# Editing an antibody Fv against prolyl 3-hydroxylase 1

The target is chicken prolyl 3-hydroxylase 1 (P3H1): SHLVCRTAIDEKQEGRSDNSHEVHVDNCILNAEALVCVKEPPAYTFRDYSAILYLNGDFEGGAFYFTELDAKTQTAEVQPQCGRAVGFSSGSENPHGVKAVTKGQRCAIALWFTL

The starting Fv, numbered sequentially along each chain: VH: QVQLQQSGPRLVRPSQTLSLTCAISGDSVSSNSAAWSWIRQSPSRGLEWLGRTYYRSKWYNDYAVSVKSRITVNPDTSRNQFTLQLNSVTPEDTALYYCARGHPEYWGFDYWGQGTLVTVSS VL: QSALTQPASVSGSPGQSITISCTGTSSDVGGYNYVSWYQQHPDKAPKVLLYEVSNRPSGVSSRFSGSKSGNTASLTISGLQAEDQADYHCSSYTSSSTYVFGGGTKLTVL

A model of the two together, with the target as the first chain:
Amino acid sequence: SHLVCRTAIDEKQEGRSDNSHEVHVDNCILNAEALVCVKEPPAYTFRDYSAILYLNGDFEGGAFYFTELDAKTQTAEVQPQCGRAVGFSSGSENPHGVKAVTKGQRCAIALWFTL
Amino acid sequence: QVQLQQSGPRLVRPSQTLSLTCAISGDSVSSNSAAWSWIRQSPSRGLEWLGRTYYRSKWYNDYAVSVKSRITVNPDTSRNQFTLQLNSVTPEDTALYYCARGHPEYWGFDYWGQGTLVTVSS
Amino acid sequence: QSALTQPASVSGSPGQSITISCTGTSSDVGGYNYVSWYQQHPDKAPKVLLYEVSNRPSGVSSRFSGSKSGNTASLTISGLQAEDQADYHCSSYTSSSTYVFGGGTKLTVL
């Protein structure tokens, strides 16, 4: 498991579009331009399933989202809520990221499983 | 905190092998959450990544194309360190050499050694 | 010749904002979100400022921000301070499972 916390970007810094986590895949190395995800070391190729458990919900922004391999076309979004879990397969079918936290602090636990 | 301490000779003759050691404290060279790199810096070429070693169920290496035929990076788990060997050096290998830890989640270099200036000359 | 192109130097006055560019190809900066920026003061090892294009490690000032468009990544330093005078380097992961660096940018704070 892995505890992750991200604090909101200061409102005085208008025009910033910092995602809390850029789009990636948990068990392969995504090249969004070439539309490939290479399952080779040093990637954690042994990860089969992933989960995110939200520890709080008293923040704004920070939505978890899925994309196509292009890392741009959003296919789904999950709003954070204390105690909500998001589970997904770790492979190239689930590129994902976390949008910017615009107010407060987002904390979650990341979990990875090997079958 | 993680610290990287470098050692090795500062003068090497052309055609010989440059050998440097990086001792790790605060982490393990066999950590499955890190990768261990050598990076050098010269006025003419700036920073240049040379290669790495890392453990993911077994040991792996990756090397820059420019030095791939001459470089070896090896872990030493008993001493918790890793080494650089660069064979057949020329004066163009003169540089400030750094070891660095690659962070597994963002693939950047979050801890660096102090640097070792190596001069290759007769 | 460095693999990634950075301007050799930039300058600014205290309080201003400046931007340093880092241009690569679709095989590095364009294809991957594994772009990092490093600050290096004279006689010191580089220190990571940003990773994954725009993320700051704990302890790095919010004055440093990053972005990427196409094959070009950018580091912006807002509210310049005297201690920001340093060399700045970008790096990127590549399709060959290697890393490349830019040639470095010397920032002078006037």
């Amino acid at each position: 498991s892995h505890l992750v916390c991200r604090t909101a970007i200061d409102e005085k810094q208008e025009g910033r579009s910092d995602n809390s986590h850029e789009v990636h895949v948990d068990n392969c190395i995504l090249n969004a331009e070439a539309l490939v995800c290479v399952k080779e070391p040093p990637a954690y190729t042994f990860r089969d399933y992933s989960a995110i458990l939200y520890l709080n919900g008293d923040f704004e922004g920070g939505a978890f989202y899925f994309t196509e391999l292009d890392a741009k076309t959003q296919t789904a979004e999950v709003q954070p809520q204390c105690g909500r879990a998001v589970g997904f397969s770790s492979g190239s079918e689930n590129p994902h990221g976390v949008k910017a936290v615009t107010k407060g602090q987002r904390c979650a636990i990341a979990l990875w499983f090997t079958l | 905190q993680v610290q990287l301490q470098q050692s090795g000779p500062r003068l090497v003759r052309p055609s010989q092998t440059l050998s440097l050691t990086c001792a790790i404290s605060g982490d393990s060279v066999s950590s499955n959450s890190a990768a261990w790199s050598w990076i050098r810096q010269s006025p003419s070429r700036g920073l240049e990544w040379l290669g790495r070693t890392y453990y993911r169920s077994k040991w792996y290496n990756d090397y820059a194309v420019s030095v791939k035929s001459r470089i070896t990076v090896n872990p030493d788990t008993s001493r918790n360190q890793f080494t650089l060997q660069l064979n057949s050096v020329t004066p163009e290998d003169t540089a400030l050499y750094y070891c660095a830890r690659g962070h597994p989640e963002y693939w950047g270099f979050d801890y660096w050694g102090q640097g070792t200036l190596v001069t290759v000359s007769s | 010749q460095s693999a990634l192109t950075q301007p050799a130097s930039v300058s600014g006055s205290p309080g201003q904002s400046i931007t340093i560019s880092c241009t690569g190809t679709s095989s590095d900066v364009g294809g991957y979100n594994y772009v990092s920026w490093y600050q290096q003061h004279p006689d010191k090892a580089p220190k990571v400022l940003l990773y994954e294009v725009s993320n700051r490690p704990s302890g790095v000032s919010s004055r440093f921000s990053g972005s990427k468009s196409g094959n070009t990544a950018s580091l912006t330093i807002s509210g310049l301070q005297a201690e920001d005078q340093a060399d700045y380097h970008c790096s990127s992961y590549t399709s060959s499972s290697t890393y490349v660096f830019g040639g470095g940018t010397k920032l002078t704070v006037l």

Every structure and binding outcome here is predicted from a model of the interface, not measured.

## Heavy CDR-H2 and the light chain around target His21

Trial 1 changes heavy Tyr54 to Trp, heavy Arg56 to Val, heavy Tyr60 to Phe, light Asn33 to Ile and light Glu52 to Arg. Predicted affinity is far lower, and the start remains the running best.

Originally, the two heavy tyrosines rest against target Pro41, while heavy Arg56 and light Asn33 hydrogen bond to the target backbone at Pro42 and Val23, respectively. Light Glu52 only grazes target His21 and Glu22. Valine and isoleucine side chains cannot form hydrogen bonds, which may contribute, but the edited Fv has no reliable pose and no single edit can be blamed.

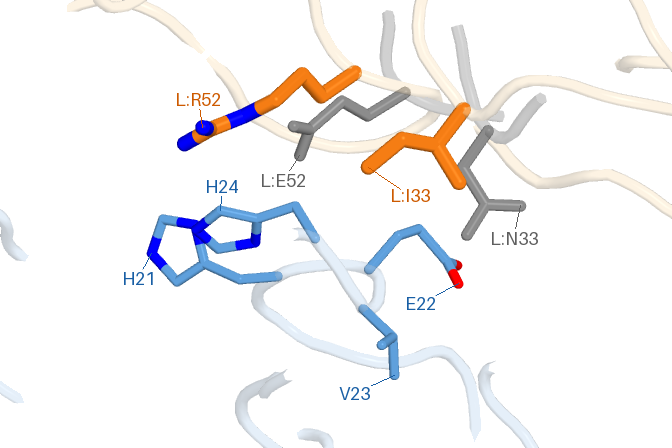
Light Asn33 to Ile and Glu52 to Arg beside target His21 through His24, with old side chains gray, new ones orange and target residues blue. Here and below, any dashes link polar atoms that lie close in one sampled model; the text counts only contacts that most of the models share.

Trial 2 changes heavy Ala100 to Thr, Arg101 to Thr, Gly102 to Asp and His103 to Tyr, plus light Glu52 to Tyr. The set is predicted to be slightly helpful and becomes the running best.

The ring of light Tyr52 lies against target His21 and His24, a fuller contact than glutamate makes. Among the edited CDR-H3 residues, only heavy Tyr103 even brushes the target, at Tyr44. Unedited heavy Ser33 gains packing and a backbone hydrogen bond with that same tyrosine, so the loop edits may act indirectly.

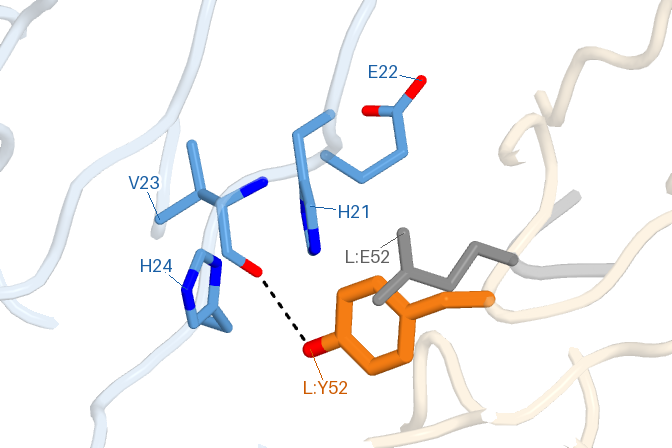
Light Glu52 to Tyr, with target His21, Glu22, Val23 and His24.

Trial 3 pairs heavy Arg56 to Thr with light Ser54 to Glu. This is expected to reduce affinity sharply, and neither edit is kept.

In the running best, heavy Arg56 touches target Pro41, and light Ser54 hydrogen bonds with target Arg6 and the backbone of Asn19. The variant cannot be placed with confidence. Threonine may lack the necessary reach, or glutamate may be too large for a site so near the target backbone.

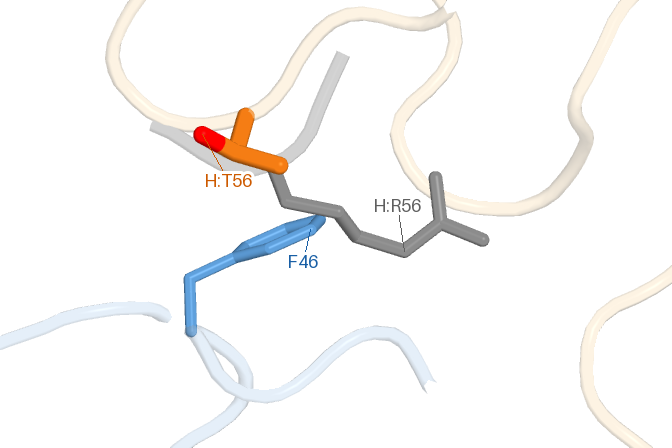
Heavy Arg56 to Thr near target Phe46, with the old binder superimposed on the new pose.

Trial 4 returns light Tyr52 to Glu and changes light Tyr99 to Trp. The pair is predicted to be harmless but no improvement, so the running best stands.

Packing against target His21 and His24 fades to a light touch, and neither aromatic at light 99 holds a steady contact. The ring at light 52 therefore looks dispensable.

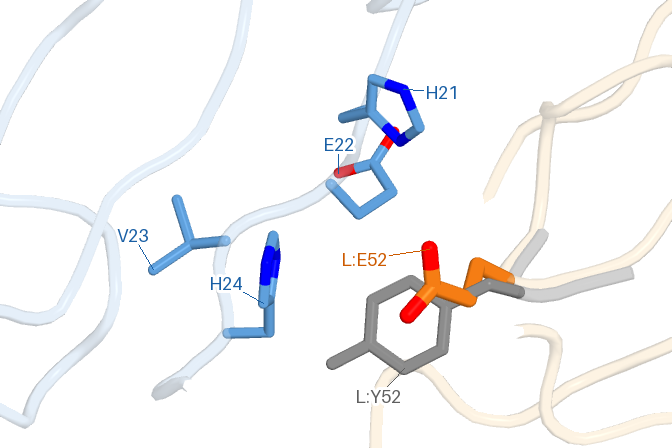
Light Tyr52 to Glu, with target His21 through His24.

Trial 5 again changes light Tyr52 to Glu, now with light Asn55 to Tyr. Predicted affinity is higher, and both edits carry forward.

Light 52 loosens its contact as before. Light Asn55 both touches and hydrogen bonds to target His21, whereas tyrosine keeps only the packing. Comparison with trial 4 points to light Tyr55, perhaps because a broad ring suits the histidine, although it is not tested alone.

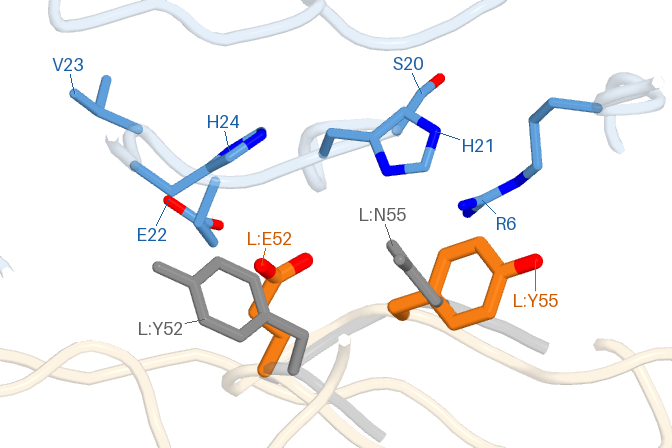
Light Asn55 to Tyr and Tyr52 to Glu, with target Arg6 and Ser20 through His24.

## Light CDR-L2, from the target's arginines to His21

Trial 6 makes one edit, light Arg56 to Glu. Predicted affinity is about the same, and the running best is unchanged.

The original arginine sits near target Arg6 and Arg16, all positively charged. Glutamate forms salt bridges with both, while elsewhere light Ser54 loses its hydrogen bond to target Glu22 and a few other contacts appear. Better charge pairing need not give a net gain, possibly because charged groups must shed water to pair.

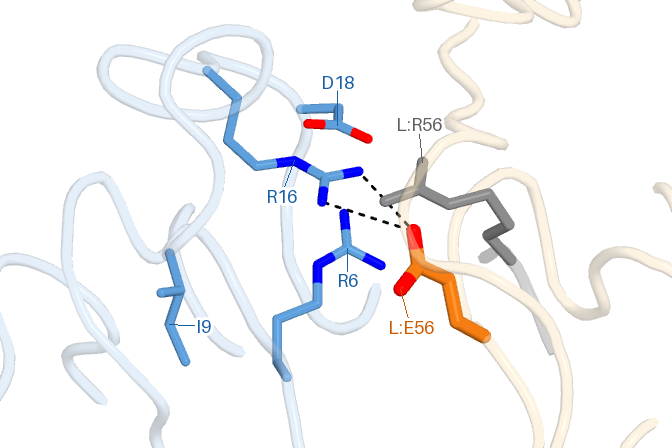
Light Arg56 to Glu, with target Arg6, Ile9, Arg16 and Asp18.

Trial 7 changes light Glu52 to Arg and light Tyr55 to Asn. The combination is predicted to be harmful and is dropped.

Light Arg52 presses against target His24, which glutamate only skims, and light Asn55 hydrogen bonds to target His21 and the Ser20 backbone. Light Ser54 loses its bond to target Glu22, but that loss is tolerated in trial 6. The contacts do not clearly explain the result; the positive charge, the missing ring or both may be responsible.

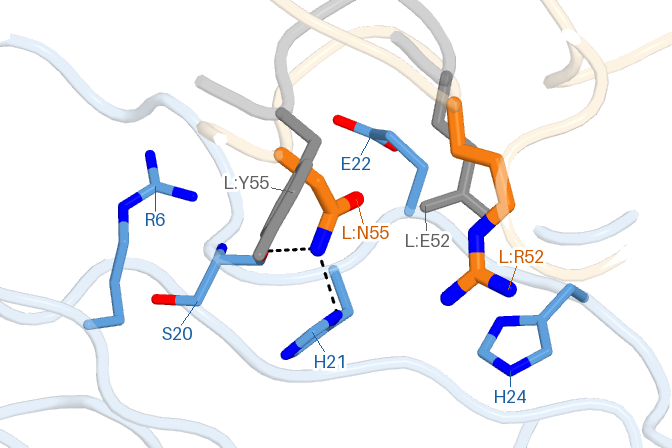
Light Tyr55 to Asn and Glu52 to Arg, with target Arg6, Ser20, His21, Glu22 and His24.

Trial 8 combines heavy Ser33 to Asp with light Arg56 to Glu. Affinity is expected to stay roughly level, so neither is adopted.

Heavy Asp33 keeps the backbone hydrogen bond to target Tyr44 but loses serine's packing there. Light Glu56 pairs with target Arg16, yet also lies near the negative target Asp18, and heavy Arg56 loses its bond to the target Pro42 backbone. Gains and losses may cancel.

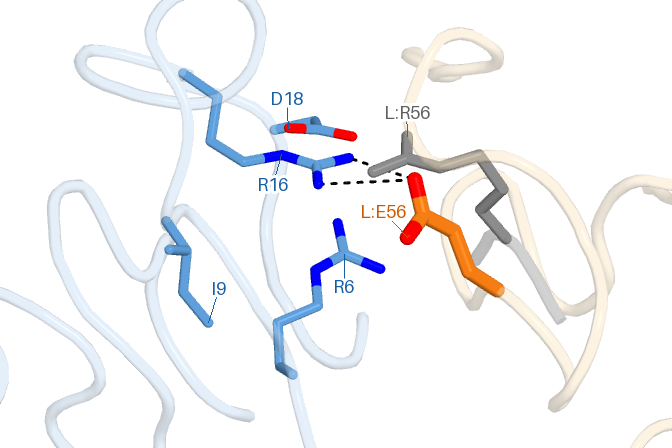
Light Arg56 to Glu among target Arg6, Ile9, Arg16 and Asp18.

## Light CDR-L1 and target Asn31 to Glu33

Trial 9 changes light Ser26 to Arg and light Tyr55 to Asn. Together they are predicted to be harmless, without displacing the running best.

Arginine reaches target Glu33, where serine has no steady contact in the running best. Light Asn55 now only brushes target Arg6, Ser20 and His21. Either the new contact offsets the lost ring, or light Tyr55 matters less than trial 5 suggests.

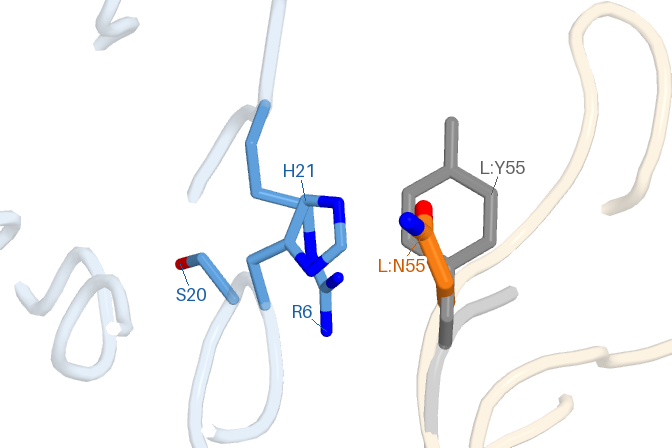
Light Tyr55 to Asn, with target Arg6, Ser20 and His21.

Trial 10 couples light Gly31 to Ser with light Tyr55 to Asn. Predicted affinity hardly moves, and the running best stays.

Serine preserves glycine's backbone-to-backbone hydrogen bond with target Ala32 and adds a bond to target Asn31. Light Asn55 exchanges packing on target His21 for a hydrogen bond. A small side chain seems to fit at light 31, though any benefit is entangled with the other edit.

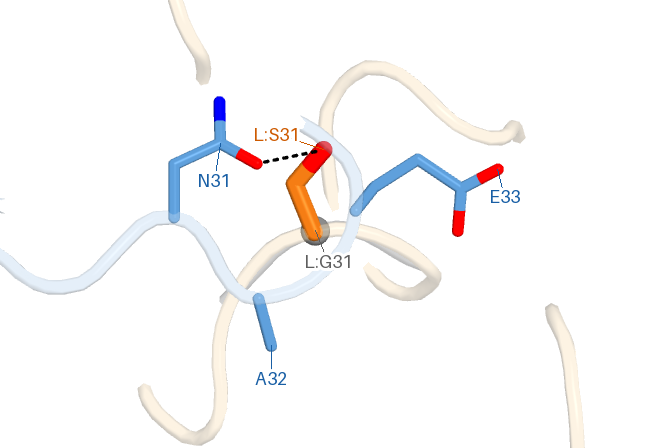
Light Gly31 to Ser, with target Asn31, Ala32 and Glu33.

## The heavy loops and light CDR-L1 and CDR-L2

Trial 11 changes heavy Asp102 to Glu, heavy Tyr103 to Trp and light Arg56 to Glu. These are expected to enhance affinity, and all three enter the running best.

Light Glu56 again replaces repulsion with salt bridges to target Arg6 and Arg16. Neither heavy position contacts the target steadily, before or after. However, new hydrogen bonds appear elsewhere, including heavy Tyr54 to the target Pro41 backbone and light Tyr34 to the target Leu30 backbone. Since light Glu56 alone is neutral, the CDR-H3 edits probably contribute, perhaps by adjusting how the loops sit.

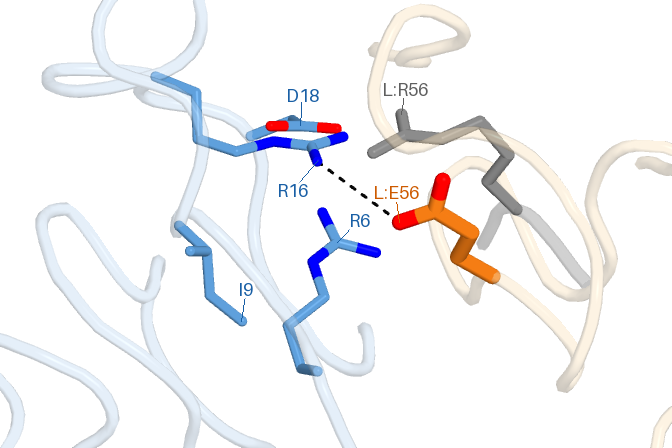
Light Arg56 to Glu beside target Arg6, Ile9, Arg16 and Asp18.

Trial 12 changes heavy Tyr54 to Ile and light Tyr34 to Ile. The pair is predicted to be helpful and is carried forward.

Both tyrosines' hydrogen bonds to the target backbone disappear. Heavy Ile54 keeps contact with target Pro42 but not Pro41, and light Ile34 retains only a faint touch on target Ile29. Meanwhile, heavy Arg56 gains a bond to the target Ala43 backbone and packs against target Tyr44, and light Ser97 bonds to target Glu40. Smaller side chains may let other residues settle closer, though the two edits cannot be separated.

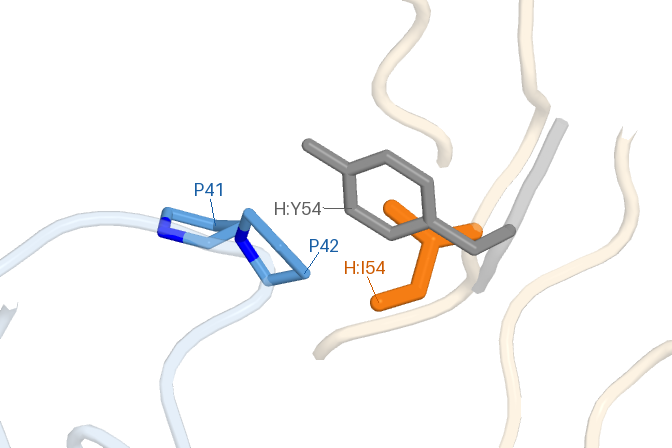
Heavy Tyr54 to Ile, with target Pro41 and Pro42.

Trial 13 changes light Gly31 to Tyr, light Glu52 to Asn and light Glu56 to Asp. Predicted affinity is lower, so the edits are discarded.

Light Tyr31 touches target Asn31 but loses the backbone bond to target Ala32 that glycine and serine both make. Light Glu52, which by now packs against and hydrogen bonds to target His21, gives way to an asparagine that merely grazes target Glu22. Light Asp56 forms salt bridges with target Arg6 and Arg16, making the other two edits likelier causes.

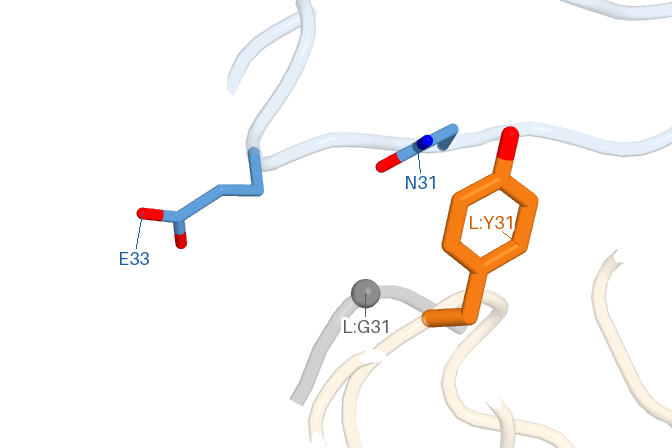
Light Gly31 to Tyr, with target Asn31 and Glu33.

Trial 14 changes only light Tyr32 to Asn. It is predicted to be very harmful and is not kept.

Tyrosine lies across target Ile29, Leu30 and Asn31 and hydrogen bonds to the last. With asparagine, no dependable pose emerges. The short amide can still form hydrogen bonds, so the ring's reach and packing surface are probably what is missed.

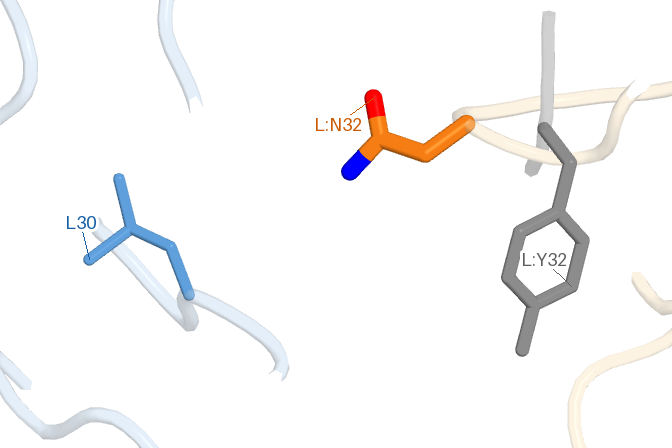
Light Tyr32 to Asn near target Leu30, with the old binder superimposed on the new pose.

## The whole interface

The overall best comes from trial 12, with a confidently modelled interface and far higher predicted affinity than the start: VH: QVQLQQSGPRLVRPSQTLSLTCAISGDSVSSNSAAWSWIRQSPSRGLEWLGRTIYRSKWYNDYAVSVKSRITVNPDTSRNQFTLQLNSVTPEDTALYYCTTEWPEYWGFDYWGQGTLVTVSS VL: QSALTQPASVSGSPGQSITISCTGTSSDVGGYNIVSWYQQHPDKAPKVLLYEVSYEPSGVSSRFSGSKSGNTASLTISGLQAEDQADYHCSSYTSSSTYVFGGGTKLTVL

It carries heavy Ile54, Thr100, Thr101, Glu102 and Trp103, and light Ile34, Tyr55 and Glu56.

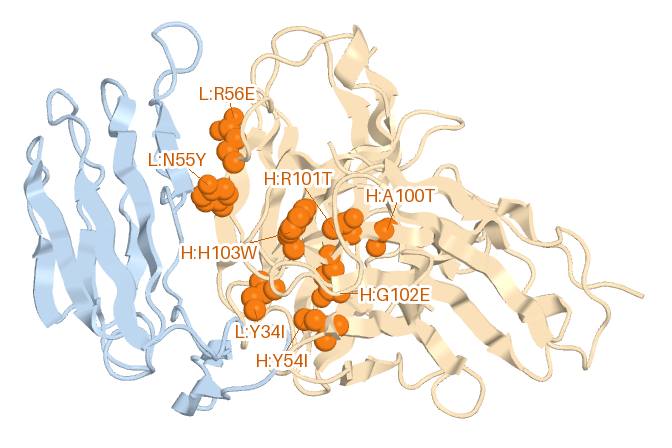
The final complex, with the target pale blue, the binder pale orange and side chains that differ from the start as orange spheres.

The predictions most clearly favor keeping light Tyr32 against target Ile29 to Asn31, next to a small residue at light 31 that preserves the backbone bond to target Ala32. Around target His21 they favor light Glu52 and, less firmly, a ring at light 55. An acid at light 56 complements target Arg16, but improves the prediction only alongside other edits.

On the heavy side, the favored design meets target Pro41 to Phe46 with a compact hydrophobic Ile54, a long, hydrogen-bonding Arg56, and the rings of Tyr60 and Trp107 (the latter never varied).

The predictions argue against a short polar residue at light 32. More tentatively, since these edits come in groups, they disfavor bulk at light 31, Arg or Asn at light 52, Ile at light 33, Glu at light 54, and shortening heavy Arg56.